Designing a minibinder against a universal stress protein

This site on a universal stress protein family protein poses a mixed chemical problem: oily side chains, which favor burial, lie beside backbone groups and charges, which need water or polar partners.

Target sequence: MSGTIVVGYIPSPEGVAAFERAKNEAVLRAESLVVVNSGESGNFAKPSFAKAQDLEAIESELTEAGLKHEVVQPTTNGTPAEEILRVVADRDADLLVIGLRRRSPVGKLFMGSTAQQLLLDAPCSVLAVKAPERT

Starting binder, 89 residues: DNAIKEKVTNVVTDKGLKIIILRVNHDDFDDLKDVDPGDLDEIARRLRRKKAKFARRFGVPGWDLDVDVFNEDPDDPNDLALIFIFDRD

Predicted starting complex, target first:
């Protein structure tokens, strides 16, 4: 039947790149999209935790795209990778989309600990996208 | 140099990016036999210095390489995961 794509989102260049690619992929595959925004251990002051207006914009974009979707912002004591992997398993996702950071605006791609764990442990295919070089 | 315990290739990438994940045993990997299996940073540095070799092996000659290294099993320090990140640009 119809499948499910999960994307790990944070309000950063790499998170936005991952979201845009996952949205386009879900349209192409006619699949549902689950957007997971996980902060670290309940610390909502962290830059990785999306604000309510960011989530509302994501909801709007997905509705305008005609996508069946869900936005999840876990606040439990798991690491971001653990929470994303739980969602992947719970939704039986067939694709996980993640963004890769850069060391500087024009620097080499950098693998953070969250991305490392997702690549090693995801029970499905992982689509990795590059953060834009020039921003 | 062919001491790969398990090859994991479940990663899809955009153009100009290739990611290869290898699960290896340190003892079976000739390039690493002189390096302490617990010194993950030195292992990564050794592999990065061989970027031309690995770029050719994985079909992306001339691409730049970064490598991340993990210990997979705390009870077996020789079980490593290698993440090769090839970037054309």
């Amino acid at each position: 039947m119809s499948g499910t794509i999960v994307v790990g989102y944070i309000p950063s260049p790499e998170g936005v790149a991952a979201f845009e690619r996952a949205k386009n992929e879900a349209v192409l595959r006619a699949e549902s999209l689950v957007v997971v925004n996980s902060g670290e251990s309940g610390n909502f002051a962290k830059p990785s935790f999306a604000k309510a207006q960011d989530l509302e914009a994501i909801e709007s974009e997905l509705t305008e795209a005609g996508l069946k979707h869900e936005v999840v912002q876990p606040t439990t004591n798991g690491t971001p990778a653990e929470e994303i992997l739980r969602v992947v398993a719970d939704r039986d996702a067939d694709l996980l989309v993640i963004g890769l950071r850069r060391r500087s605006p024009v620097g080499k791609l950098f693998m953070g600990s969250t991305a490392q764990q997702l690549l090693l442990d995801a029970p499905c295919s992982v689509l990795a996208v590059k953060a834009p070089e020039r921003t | 140099d062919n001491a790969i315990k398990e090859k994991v290739t479940n990663v899809v990438t955009d153009k100009g990016l290739k990611i290869i994940i290898l699960r290896v045993n340190h003892d079976d990997f000739d390039d690493l036999k002189d390096v302490d299996p617990g010194d993950l940073d030195e292992i990564a540095r050794r592999l990065r210095r061989k970027k031309a070799k690995f770029a050719r092996r994985f079909g992306v000659p001339g691409w730049d390489l970064d490598v991340d290294v993990f210990n997979e099993d705390p009870d077996d320090p020789n079980d490593l995961a290698l993440i090769f990140i090839f970037d054309r640009d």

All structures and outcomes here are computed, not measured. Each candidate is made from, and compared with, the best binder so far, called the working design. Residues belong to the binder unless marked as the target's.

1. Problem: What do the loop edits V12W and G16W do? Solution: They are predicted to leave binding about the same and are set aside. W12 keeps valine's backbone hydrogen bonds to target V126 and A128, which need no particular side chain. The W16 backbone bonds to target K130, while L17 loses contact with that lysine.

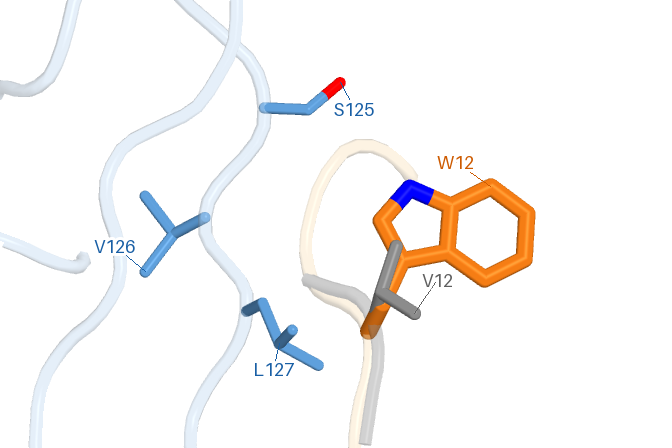
V12W near target S125, V126 and L127, with the old side chain gray, the new one orange and target residues blue. Throughout, dashed lines are the polar contacts of just the one model drawn; some don't hold up in repeat predictions, and the text doesn't count them.

2. Problem: How does loop edit N10L fare with F70L in strand 2? Solution: The pair is predicted to be harmless, but is not adopted. L10 loses asparagine's backbone bond to target V126, while L70 still covers target Q116 and L120. A new contact between I21 and target L120 may compensate.

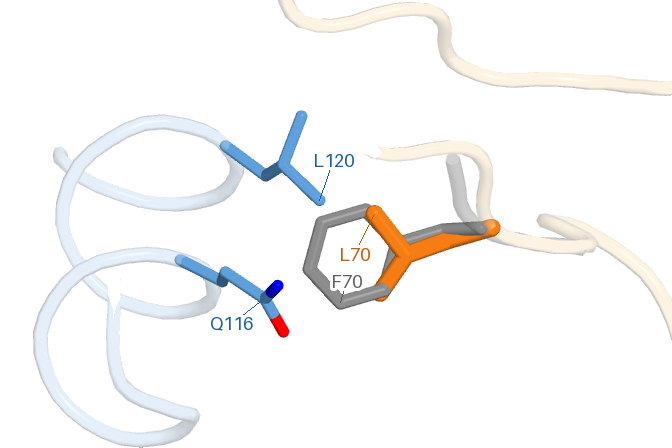
F70L beside target Q116 and L120.

3. Problem: What follows from T13D, in a loop? Solution: It is predicted to boost binding and joins the working design. Threonine grazes target L127 and A128; aspartate grazes only the former, and V12 loses its backbone bond to target A128. These contacts do not explain the gain.

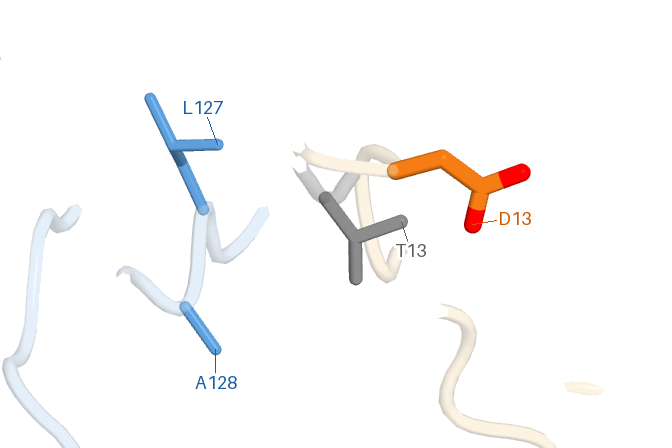
T13D near target L127 and A128.

4. Problem: What happens with loop edit N10D plus I85D in strand 3? Solution: This candidate is predicted to impair binding severely and is dropped. Previously, N10 bonds to the backbone of target V126 and I85 rests against target M111; afterward, the binder cannot be placed reliably. A charge against methionine may be costly, but neither edit is isolated.

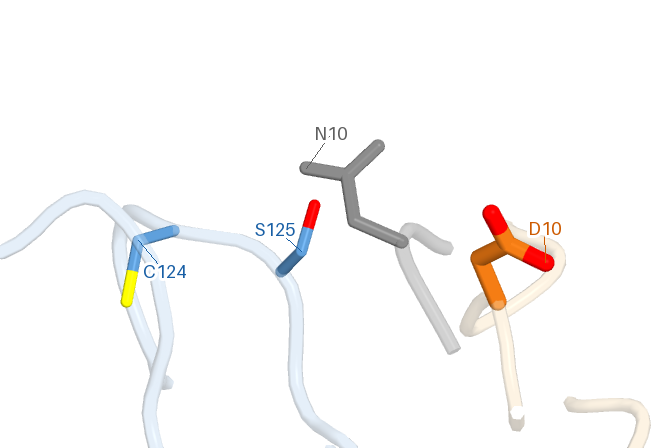
N10D near target C124 and S125, with the candidate laid onto the earlier design's pose.

5. Problem: How does strand 1 take I19W? Solution: The edit is predicted to be very harmful, so isoleucine stays. I19 lies against target L119, whereas tryptophan yields no trustworthy arrangement of the complex. Its double ring is probably too large for the space.

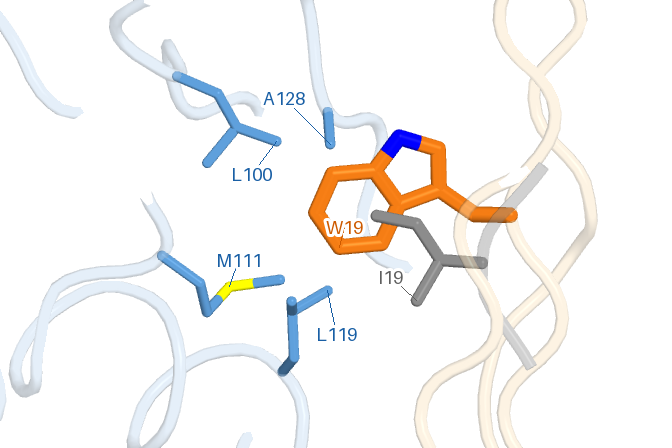
I19W among target L100, M111, L119 and A128.

6. Problem: What does D68F do in strand 2? Solution: It is predicted to improve binding and is kept. Phenylalanine retains contact with target M111 but gives up aspartate's hydrogen bond to target Q116, and I19 leaves target L119. A nonpolar ring plausibly suits methionine well enough to outweigh those losses.

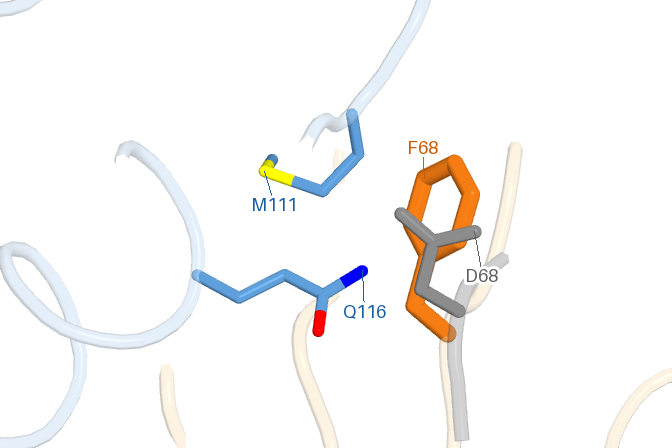
D68F beside target M111 and Q116.

7. Problem: What comes of I83K and I85Y, both in strand 3? Solution: Together they are predicted to diminish binding sharply and are discarded. Both isoleucines touch target M111, and I83 also meets target L119 and L120. The candidate has no dependable docking; buried charge, added bulk or both could be responsible.

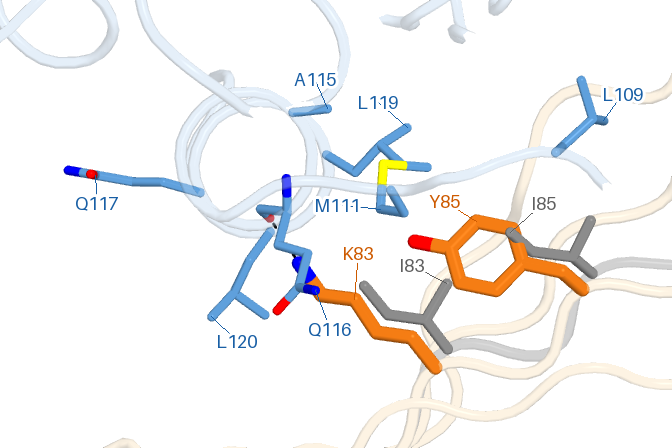
I83K and I85Y near target M111, Q116, L119 and L120.

8. Problem: How does F70N in strand 2 fare with I85L in strand 3? Solution: The pair is predicted to be helpful, and both edits carry forward. Where F70 only leans on target Q116, N70 hydrogen-bonds to it and touches target L120. L85 keeps the contact with target M111. Elsewhere, L17, I19 and F68 gain contacts with target L100, L119 and Q116, respectively. Pairing two amides may help, though this candidate cannot separate the edits.

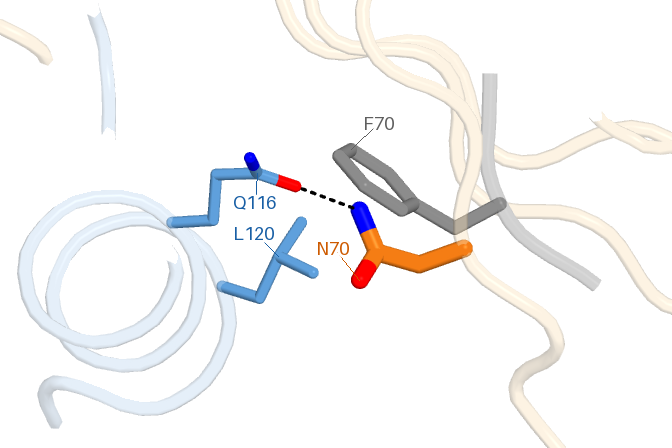
F70N beside target Q116 and L120.

9. Problem: What is the effect of loop edit V11A? Solution: It is predicted to be harmless, and the working design stays unchanged. Alanine loses valine's contact with target L119, suggesting that this contact contributes little.

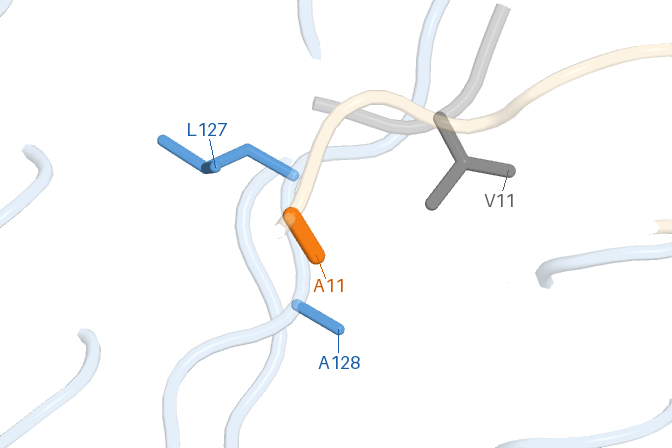
V11A near target L127 and A128, with the old binder laid onto the new pose.

10. Problem: What do loop edit V12A and strand 3 edit L85R do together? Solution: They are predicted to impair binding greatly and are rejected. A12 loses valine's backbone bond to target V126 and only brushes target L127. R85 still meets target M111 and bonds to the backbone of target L109, but L17 leaves target L100. A loosened loop and a charge among oily groups could each contribute.

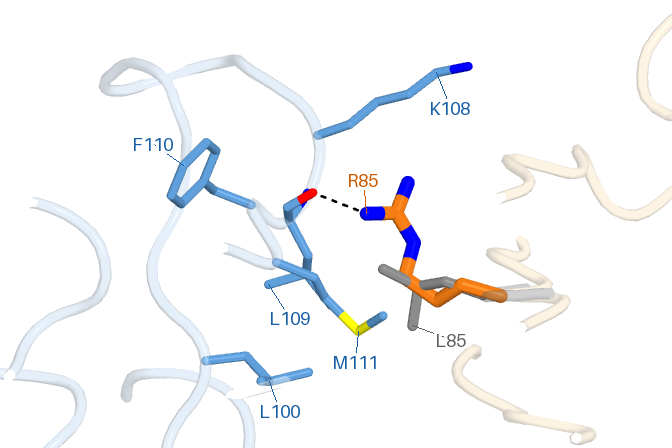
L85R among target L100, L109 and M111.

11. Problem: How does I21W in strand 1 combine with F68R in strand 2? Solution: The combination is predicted to be very harmful, and neither edit is kept. W21 retains target L120 but loses target L119. R68 keeps phenylalanine's partners and adds a bond to the backbone of target M111. However, R23 and A81 part from target L120, and N70 loses its bond to target Q116, suggesting that one or both edits disturb the fit against the target helix.

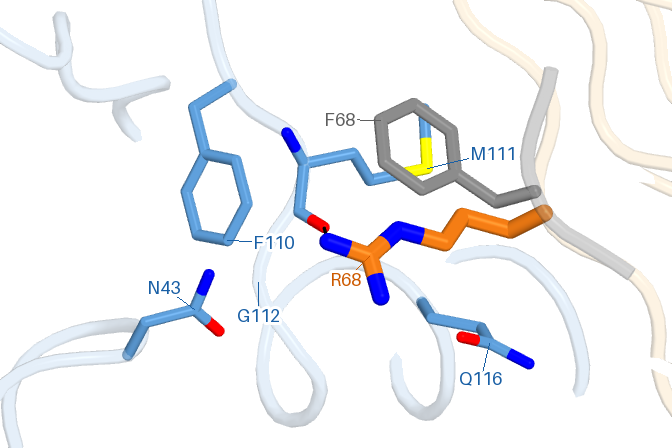
F68R near target M111, G112 and Q116.

12. Problem: What does loop edit D14Q change? Solution: Predicted binding hardly shifts, so aspartate remains. Its salt bridge to target R21 gives way to glancing contacts with that arginine and target L127 through K130. The bridge seems dispensable, perhaps because water competes for both charges.

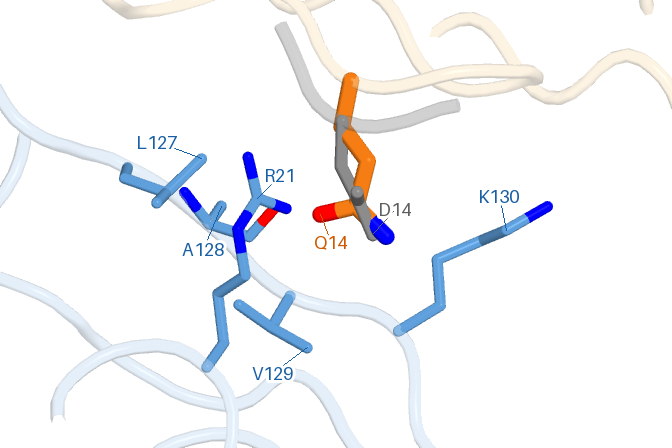
D14Q near target R21, L127 and K130.

13. Problem: How do the loop edits V8E and D34G fare? Solution: They are predicted to boost binding, and both enter the working design. Neither position touches the target consistently before or after, so contacts cannot explain the gain or assign credit.

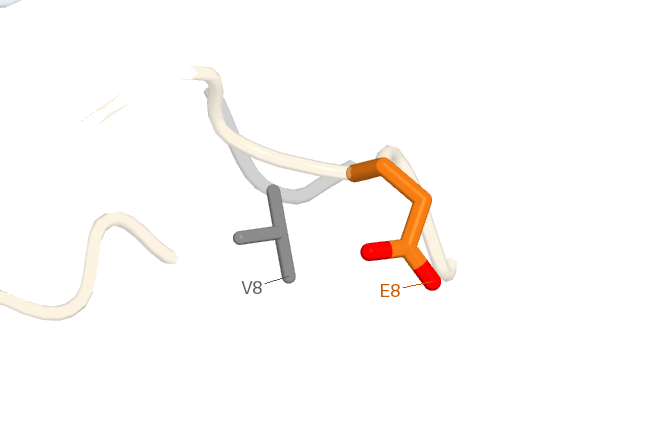
V8E, with no target residue close enough to draw.

14. Problem: What does loop edit V12A do alone? Solution: It is predicted to diminish binding, and valine stays. The backbone bond to target V126 and contact with target L127 give way to a backbone bond to target R21. New contacts from K7 and T9 around target L119 apparently fall short of compensating. Since tryptophan preserves the pairing in candidate 1, this position may need enough side chain to rest on target L127.

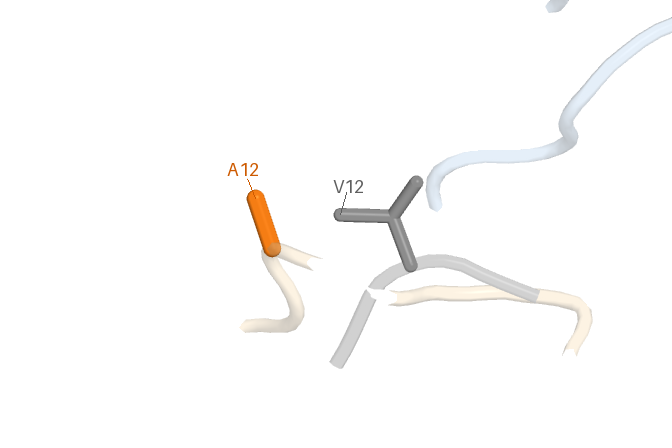
V12A, with the old binder laid onto the new pose and no target residue close enough to draw.

15. Problem: What happens with N70F in strand 2? Solution: This reversal is predicted to impair binding strongly and is dropped. Phenylalanine touches target Q116 and L120 but cannot make asparagine's hydrogen bond. I21 and A81 also lose target L120, and F68 loses target Q116. This single edit supports a role for N70 in candidate 8's gain.

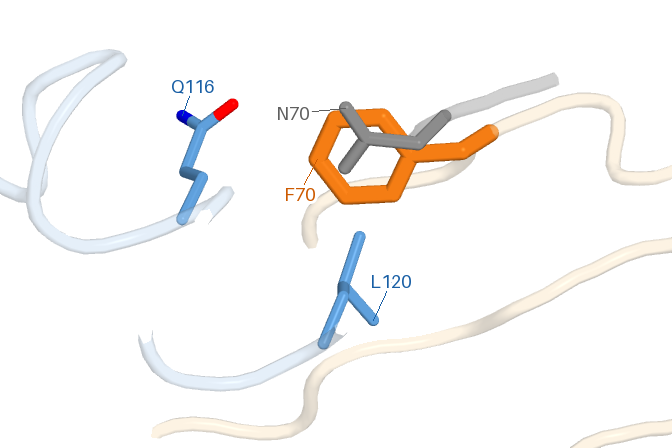
N70F beside target Q116 and L120.

16. Problem: How does strand 3 take L85W? Solution: The edit is predicted to be very harmful, so leucine remains. Tryptophan reaches beyond target M111 to target L100 and L109, but N10 and V12 lose their backbone bonds to target V126, and L17 leaves target A128. Its bulk probably pries the loop from the target strand.

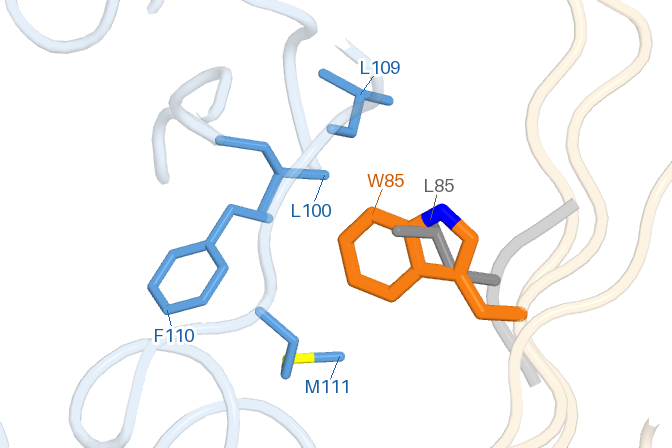
L85W among target L100, L109 and M111.

17. Problem: What follows from loop edit V11F? Solution: It is predicted to diminish binding and is not kept. Phenylalanine retains valine's contact with target L119 and adds target V126, so contacts alone do not explain the loss. With alanine tolerated here, crowding is a possible cause.

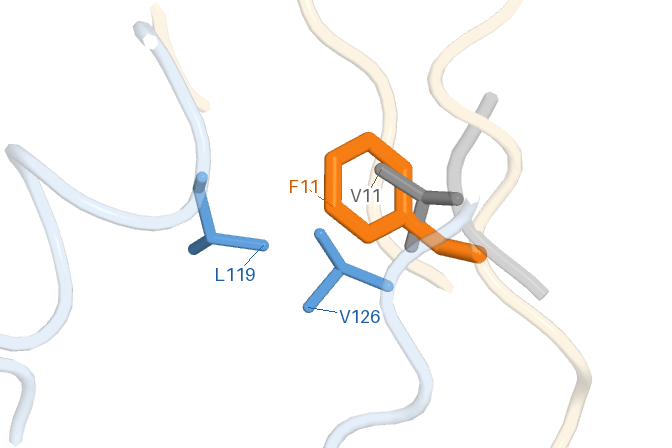
V11F beside target L119 and V126.

The best design overall carries V8E, T13D, D34G, D68F, F70N and I85L, and is predicted to bind far better than the start.

Final sequence: DNAIKEKETNVVDDKGLKIIILRVNHDDFDDLKGVDPGDLDEIARRLRRKKAKFARRFGVPGWDLDVFVNNEDPDDPNDLALIFLFDRD

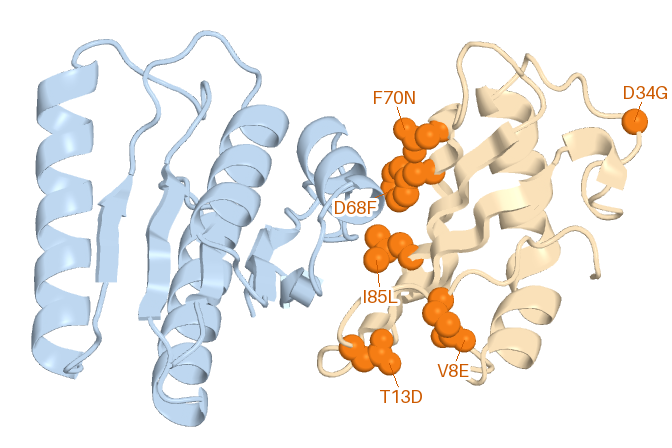
The final complex, with the target pale blue, the binder pale orange and side chains that differ from the start as orange spheres.

The predictions favor a binder that lays a nonpolar sheet face over target M111, L119 and L120. Medium aliphatic side chains suit I19, I21, I83 and L85, with L17 covering target L100 and A128. An aromatic ring at F68 suits target M111, and a small amide at N70 suits target Q116. Alongside, N10 and V12 pair their backbones with target V126, and position 12 prefers more bulk than alanine. R23 bonds to the backbone of target L120, while D64 and D87 form salt bridges with target K108 and K130, though these positions are untested; the D14 bridge appears optional.

The predictions disfavor tryptophan at binder positions 19 and 85, phenylalanine at 11 and 70, and alanine at 12. Charges at 83 and 85 also look risky, although that evidence comes only from paired edits. Extra local contact is a poor trade when it disrupts the backbone pairing or the fit against the target helix.